User: The target is a DUF302 domain-containing protein from Azonexaceae.

Target sequence: MVEAGDFRSTHEALVEAVEAEGLIVGAVIPFGRMLDRTAGALEAEMNPLVEAEIVQFCSAGLAWQMVVEDPGQIAFCPLSVAIYVTAAEPGRVTMVYRSTGGATPARIKAEALLFRLVERAAELARLRW

Starting binder: EKKLLGAGFAKKKDGVYSAYVIYSVKDKNGNDLKVVTLFSINLKKATKKELKAFEKFKEEFKKQAEKDGKEELYDKFIQ

Predicted complex (target, then binder):
């Protein structure tokens, strides 16, 4: 059985990593509960996610650089990482984010930040287990 | 297309094994994602379902490491 503690520990590790970069978590979206609320209306049969959250945060410096380079890069803001667990795979916790790629200096910096955050979060979570 | 970007692991006292593996996933539908899979299991107390999930996690890592020519990371993972 996948324990909520593993999900919670991973969440805490990601928040710690975000704070260690000098950033603040701006929102945590309870995505699993949101899916559960809509399941009947959308004819969904089963929500595969036991727990799921989307953690959002901003870097003011990156946001400024993004929009100065190209106003359309606002689409990459705020940065976010999703965390989820499934009933099918107890013991597994997943973090996932959309790549910002390497097309501009700001996108490269954002990509590097996101990678550092999840790598640090994974290491912290692994050590806590 | 999927690529292995990194991995970390520890064998702890009391039979607990923990690991993470980081993948880059670019599929034909235009998704460009980074996926970090973490796994923790107490091998002394694991249920049948947990053991099955652990074998799947290891098999996924092994297959991708072989495909990417990064068997050295997989070899360390097993040790």
């Amino acid at each position: 059985m996948v324990e909520a503690g593993d999900f919670r520990s991973t969440h805490e590790a990601l928040v710690e990593a975000v704070e260690a970069e000098g950033l603040i978590v701006g929102a945590v979206i309870p995505f699993g509960r949101m899916l559960d609320r809509t399941a009947g209306a959308l004819e969904a049969e089963m929500n595969p996610l036991v727990e799921a959250e989307i953690v959002q945060f901003c870097s003011a410096g990156l946001a400024w650089q993004m929009v100065v380079e190209d106003p359309g890069q606002i689409a990459f803001c705020p940065l976010s990482v999703a965390i989820y667990v499934t009933a099918a795979e107890p013991g597994r916790v997943t973090m996932v984010y959309r790549s910002t790629g390497g097309a501009t200096p700001a996108r490269i910096k954002a990509e590097a930040l996101l990678f550092r955050l999840v790598e640090r979060a994974a290491e912290l979570a692994r050590l806590r287990w | 297309e999927k690529k292995l970007l990194g991995a970390g692991f520890a064998k702890k006292k009391d039979g607990v094994y923990s690991a993470y593996v980081i993948y880059s996933v670019k599929d034909k539908n235009g998704n460009d994602l980074k996926v970090v899979t973490l796994f923790s299991i107490n091998l002394k107390k694991a249920t049948k379902k947990e053991l099955k999930a652990f074998e799947k996690f290891k098999e996924e890592f092994k297959k991708q490491a072989e495909k990417d020519g990064k068997e050295e990371l997989y070899d360390k993972f097993i040790q």

All structures and outcomes here are model predictions, untested by experiment.

The first mutant is Ser18Asn/Thr37Tyr/Phe39Gly/Glu72Asp. Binder Ser18 contacts target Arg126 and Trp129, Phe39 rests on target Gly91 and Arg92, Thr37 grazes the target, and Glu72 makes no steady contact. Is predicted affinity lower than at the start?

Model: Yes, it is lower. Tyr37 reaches target Arg92 and Thr94, but Gly39 gives up most of the ring's packing and Asn18 leaves Trp129. Either loss may contribute.

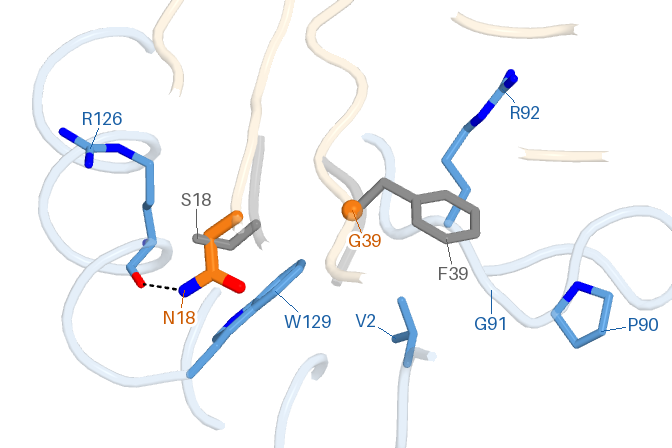
Phe39Gly and Ser18Asn near target Gly91, Arg92, Arg126 and Trp129, with old side chains gray, new ones orange and target residues blue. Each close-up shows one of several predicted models, with close polar atoms joined by dashes; only those that persist from model to model count as bonds in the text.

User: Binder Ala19 only brushes target Arg126. Predicted verdict on Ala19Phe?

Model: Detrimental. The ring adds no real contact, and binder Lys12, Ser40 and Lys49 each lose a hydrogen bond, suggesting the bulk disturbs the fit.

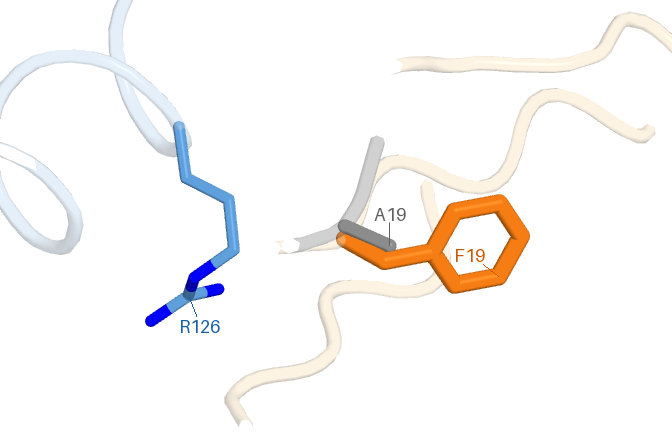
Ala19Phe beside target Arg126.

User: Can Gly8Glu/Lys12Asn/Tyr20Glu/Phe39Leu be expected to help binding? Binder Gly8 skims target Arg126, Lys12 hydrogen-bonds to the target's C-terminal backbone, Tyr20 lies against target Ala122, Glu123 and Arg126, and Phe39 covers Gly91 and Arg92.

Model: No, it is predicted to be far worse. Glu20 forms a salt bridge with target Arg126 but loses tyrosine's hydrogen bond to Glu123. Asn12 disengages and Leu39 keeps only Arg92. One new charge pair apparently cannot offset these losses.

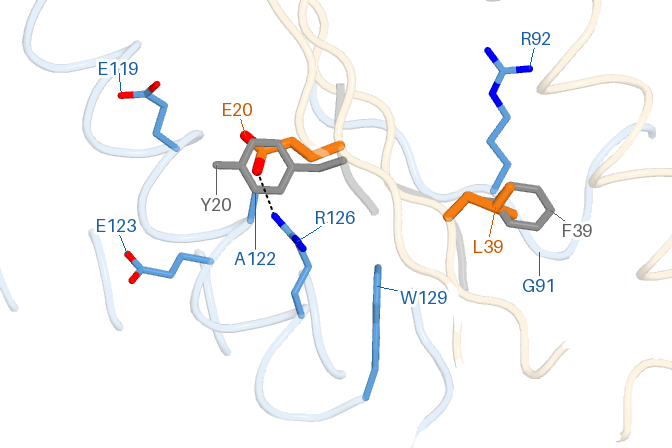
Tyr20Glu and Phe39Leu near target Arg92, Ala122, Glu123 and Arg126.

User: Binder Val16 has only glancing contact with target Trp129. Does modelled binding get worse or better with Val16Lys?

Model: Better, most likely, and this becomes the baseline. Lys16 packs against Trp129, probably because its longer side chain can reach the indole ring.

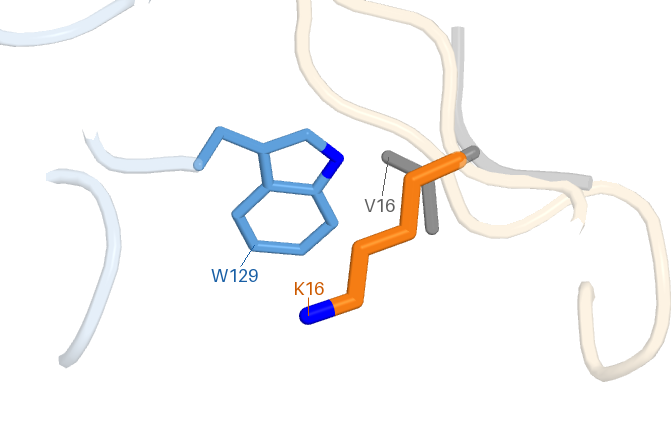
Val16Lys beside target Trp129.

User: Binder Ser40 touches target Trp129 and makes a backbone hydrogen bond with target Gly91. Is Ser40Pro a predicted gain or loss?

Model: Seemingly a loss. Pro40 still touches Trp129, but the Gly91 bond disappears. Proline has no amide hydrogen to donate, a likely handicap in strand pairing.

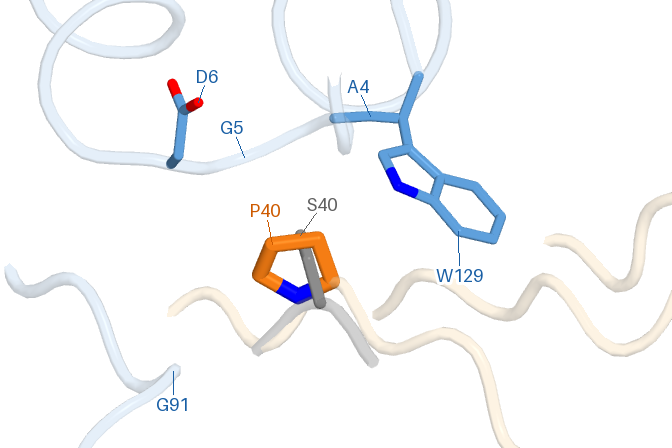
Ser40Pro near target Gly91 and Trp129.

User: Binder Ser18 now sits against target Arg126 and Trp129, and Ala53 against target Glu89. Does Ser18Asn/Ala53Leu retain less predicted affinity than the baseline?

Model: Yes, it retains less. Asn18 hydrogen-bonds to the Arg126 backbone and Leu53 adds target Pro90, but binder Lys49 loses target Ala87 and Ala88. Leucine may crowd that loop, though neither replacement is tried alone.

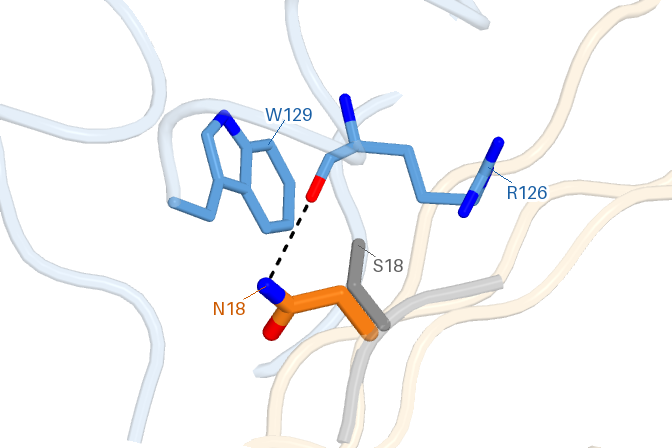
Ser18Asn near target Arg126 and Trp129.

User: Binder Leu33 lies on target Val96 and Arg98. Predicted verdict on Leu33Thr?

Model: Neutral, so the baseline stays. Thr33 keeps both contacts and adds target Tyr97. Threonine suits strands, and leucine's bulk seems dispensable here.

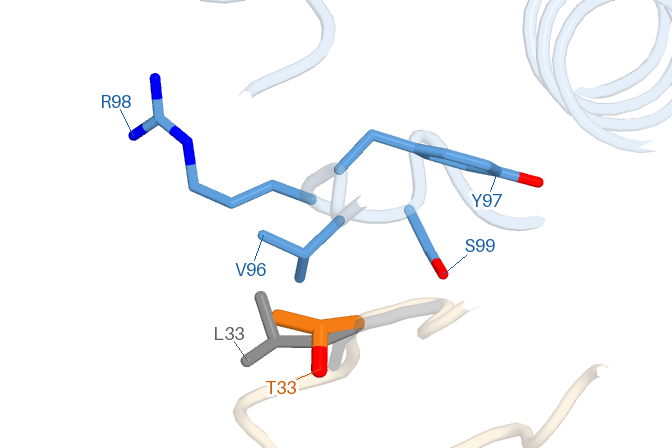
Leu33Thr beside target Val96, Tyr97 and Arg98.

User: Binder Leu5 contacts target Phe115 in the starting model. Can Leu5Met be regarded as beneficial?

Model: No, it is predicted to be inconsequential. Met5 also meets Phe115, so either hydrophobic side chain seems to serve.

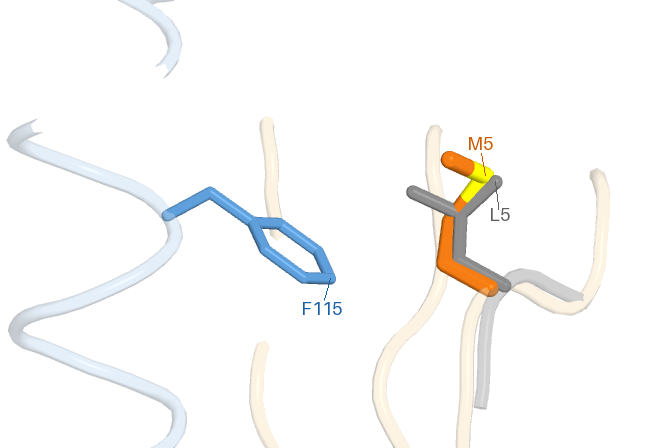
Leu5Met beside target Phe115.

User: Binder Lys12 bonds to the backbone of target Leu127 and Trp129. Leu33 and Val35 share target Val96, and Phe39 covers Gly91 and Arg92. Is modelled binding worse or better with Lys12Phe/Leu33Val/Val35Ala/Phe39Leu?

Model: Much worse, most likely. Phe12 packs against Trp129, but its ring cannot replace lysine's hydrogen bonds. Val33 loses target Arg98, Leu39 loses Gly91, and Ala35 offers Val96 less surface. The cost may be cumulative.

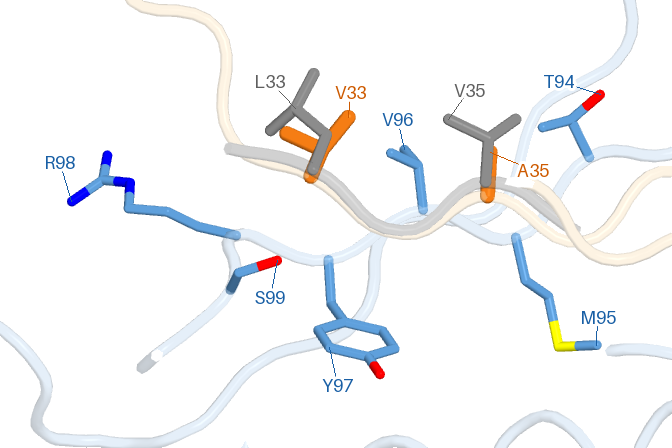
Leu33Val and Val35Ala along target Val96, Tyr97 and Arg98.

User: Binder Lys28 has no lasting target contact, while Lys49 bonds to target Ala87 and touches Ala88 and Pro90. Is Lys28Glu/Lys49Ala a predicted gain or loss?

Model: Seemingly a wash. Glu28 stays clear and Ala49 merely grazes Pro90. Lys49's contacts therefore look expendable, which weakens them as an explanation for earlier losses.

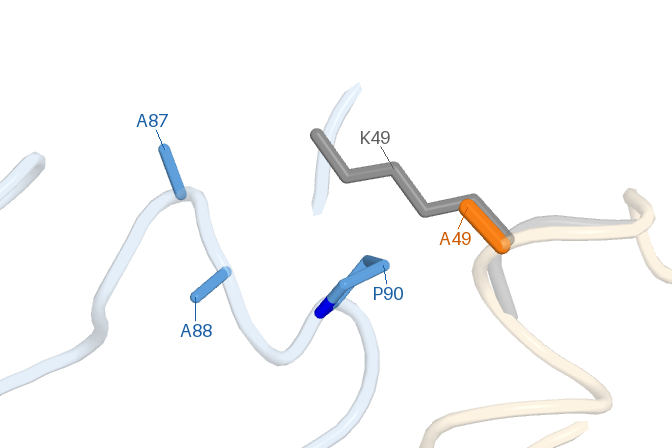
Lys49Ala near target Ala87, Ala88 and Pro90.

User: Binder Lys16 rests on target Trp129 and Glu50 on target Pro90. Does Lys16Glu/Glu50Asn retain less predicted affinity?

Model: Yes, far less. Glu16 leaves Trp129 and Asn50 hardly reaches Pro90. A carboxylate may be unwelcome beside the indole and the target's C-terminus, although both replacements could matter.

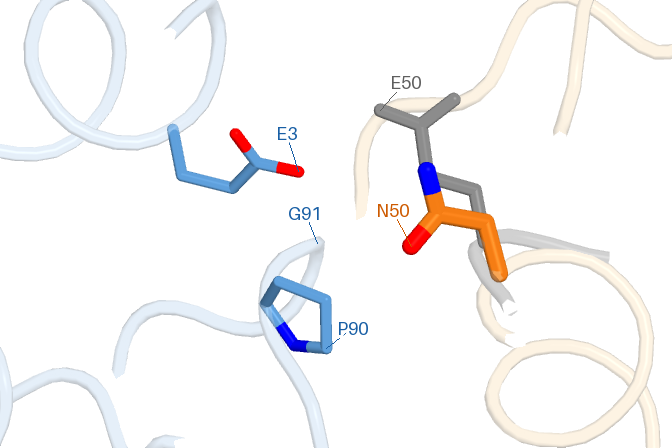
Glu50Asn near target Glu3 and Pro90.

User: Binder Phe57 packs against target Arg92. Predicted verdict on Phe57Glu?

Model: Detrimental. Glu57 forms a salt bridge with Arg92, but binder Phe39 and Ser40 lose contact with target Gly91. The ring may help hold that end of the binder in place.

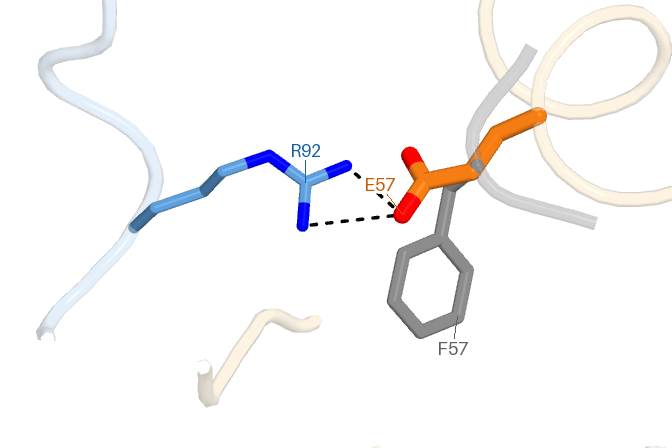
Phe57Glu beside target Arg92, with the old binder overlaid on the new pose.

User: Binder Ser18 and Ser40 both touch target Trp129, with Ser18 also on Arg126 and Ser40 bonded to Gly91. Can Ser18Phe/Ser40Tyr be expected to help?

Model: Yes, it is predicted to be beneficial and becomes the baseline. Phe18 covers target Ala125, Arg126 and Trp129. Tyr40 keeps the Gly91 bond, contacts target Asp6, Ser9, Val93 and Trp129, and hydrogen-bonds to Thr10. The rings probably fill space the serines leave empty, though their shares cannot be separated.

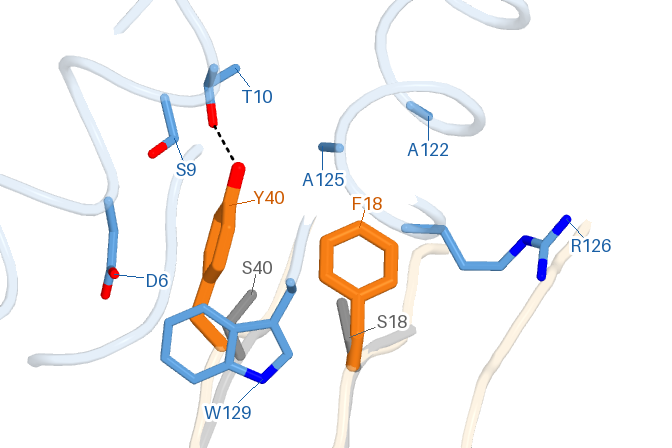
Ser40Tyr and Ser18Phe among target Asp6, Ser9, Thr10, Ala125, Arg126 and Trp129.

User: Binder Lys16 lies on target Trp129, and Tyr40 has the contacts just described. Is modelled binding worse or better with Lys16Trp/Tyr40Met?

Model: Worse, most likely. Both still touch Trp129, but Met40 loses target Ser9, Val93 and the Thr10 hydrogen bond. Losing tyrosine's ring and hydroxyl is a plausible cause, though Trp16 may contribute.

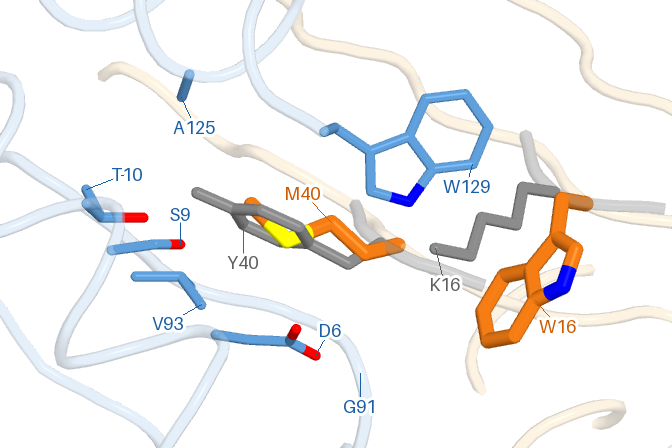
Tyr40Met and Lys16Trp near target Ser9, Thr10, Val93 and Trp129.

User: Binder Tyr17 bonds through its backbone to target Trp129, Phe18 and Tyr20 cover the target's last helix, and Phe39 meets Gly91 and Arg92. Is Tyr17Arg/Phe18Val/Tyr20Pro/Phe39Asp a predicted gain or loss?

Model: Seemingly a large loss. The binder cannot be placed reliably, so its new contacts are unknown. Removing four aromatics and putting proline in a strand may damage both fold and interface.

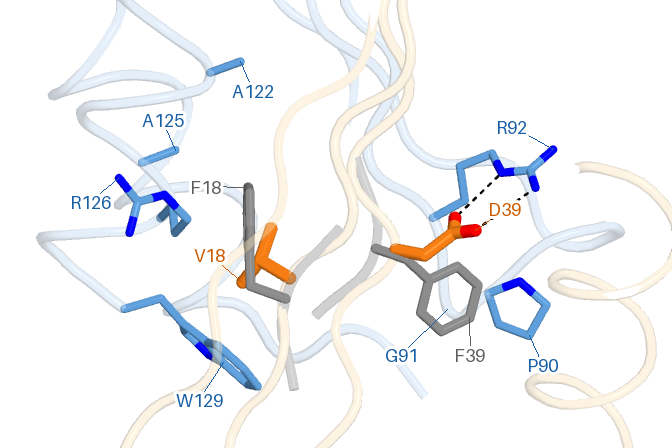
Phe18Val and Phe39Asp near target Gly91, Arg92, Arg126 and Trp129.

User: Binder Gly8 and Asn31 make no steady target contact, Asp32 hydrogen-bonds with target Ser99, and Thr37 touches target Arg92. Does Gly8Lys/Asn31Asp/Asp32Glu/Thr37Val retain less predicted affinity?

Model: No, it holds more and is carried forward. Lys8 forms a salt bridge with target Glu123, despite nearby Arg126. Glu32 keeps the backbone pairing with Ser99 but loses the other hydrogen bonds there, Val37 stays on Arg92, and Asp31 remains free. The salt bridge and valine's strand preference may help, but neither is isolated.

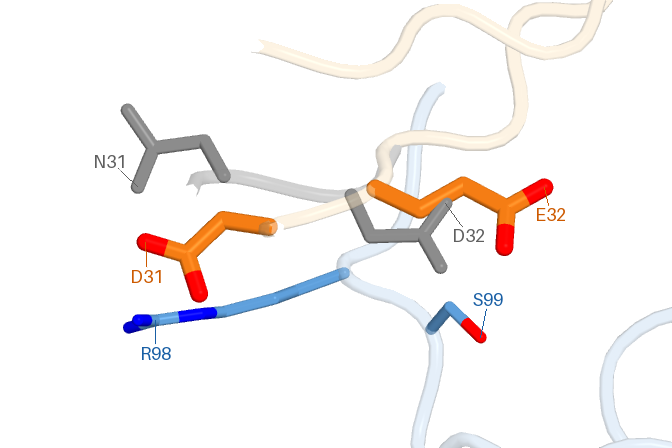
Asp32Glu and Asn31Asp near target Arg98 and Ser99.

User: Which design is best overall?

Model: That last mutant, predicted to bind far better than the start, with a confidently modelled interface. It carries Gly8Lys/Val16Lys/Ser18Phe/Asn31Asp/Asp32Glu/Thr37Val/Ser40Tyr.

Final binder: EKKLLGAKFAKKKDGKYFAYVIYSVKDKNGDELKVVVLFYINLKKATKKELKAFEKFKEEFKKQAEKDGKEELYDKFIQ

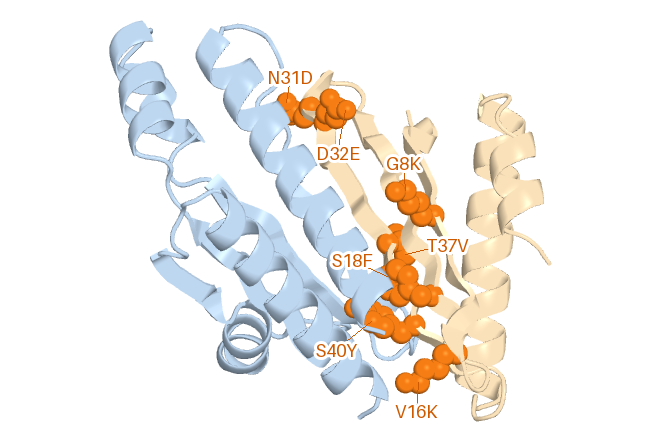
The final complex, with the target pale blue, the binder pale orange and changed side chains as orange spheres.

User: What does this target want from a binder?

Model: The predictions favor a paired strand, with binder positions 32, 34, 36, 38 and 40 bonding through the backbone to target Ser99, Tyr97, Met95, Val93 and Gly91. Hydrophobic Val36 and Leu38 pack alongside, and Lys34 pairs with target Glu111.

They also favor aromatics over the target's helices, namely binder Phe18, Tyr20 and Tyr40, plus phenylalanines at 39 and 57. Lysine suits binder positions 12 and 16 near target Trp129, and perhaps 8 near Glu123. Binder positions 5, 28, 33 and 49 tolerate the replacements tried.

They disfavor proline at binder position 40, a bulky ring at 19, and trading aromatic packing for a salt bridge, as at 57. Every mutant replacing Lys12, Lys16, Tyr20 or Phe39 also fares worse, though always with other replacements present.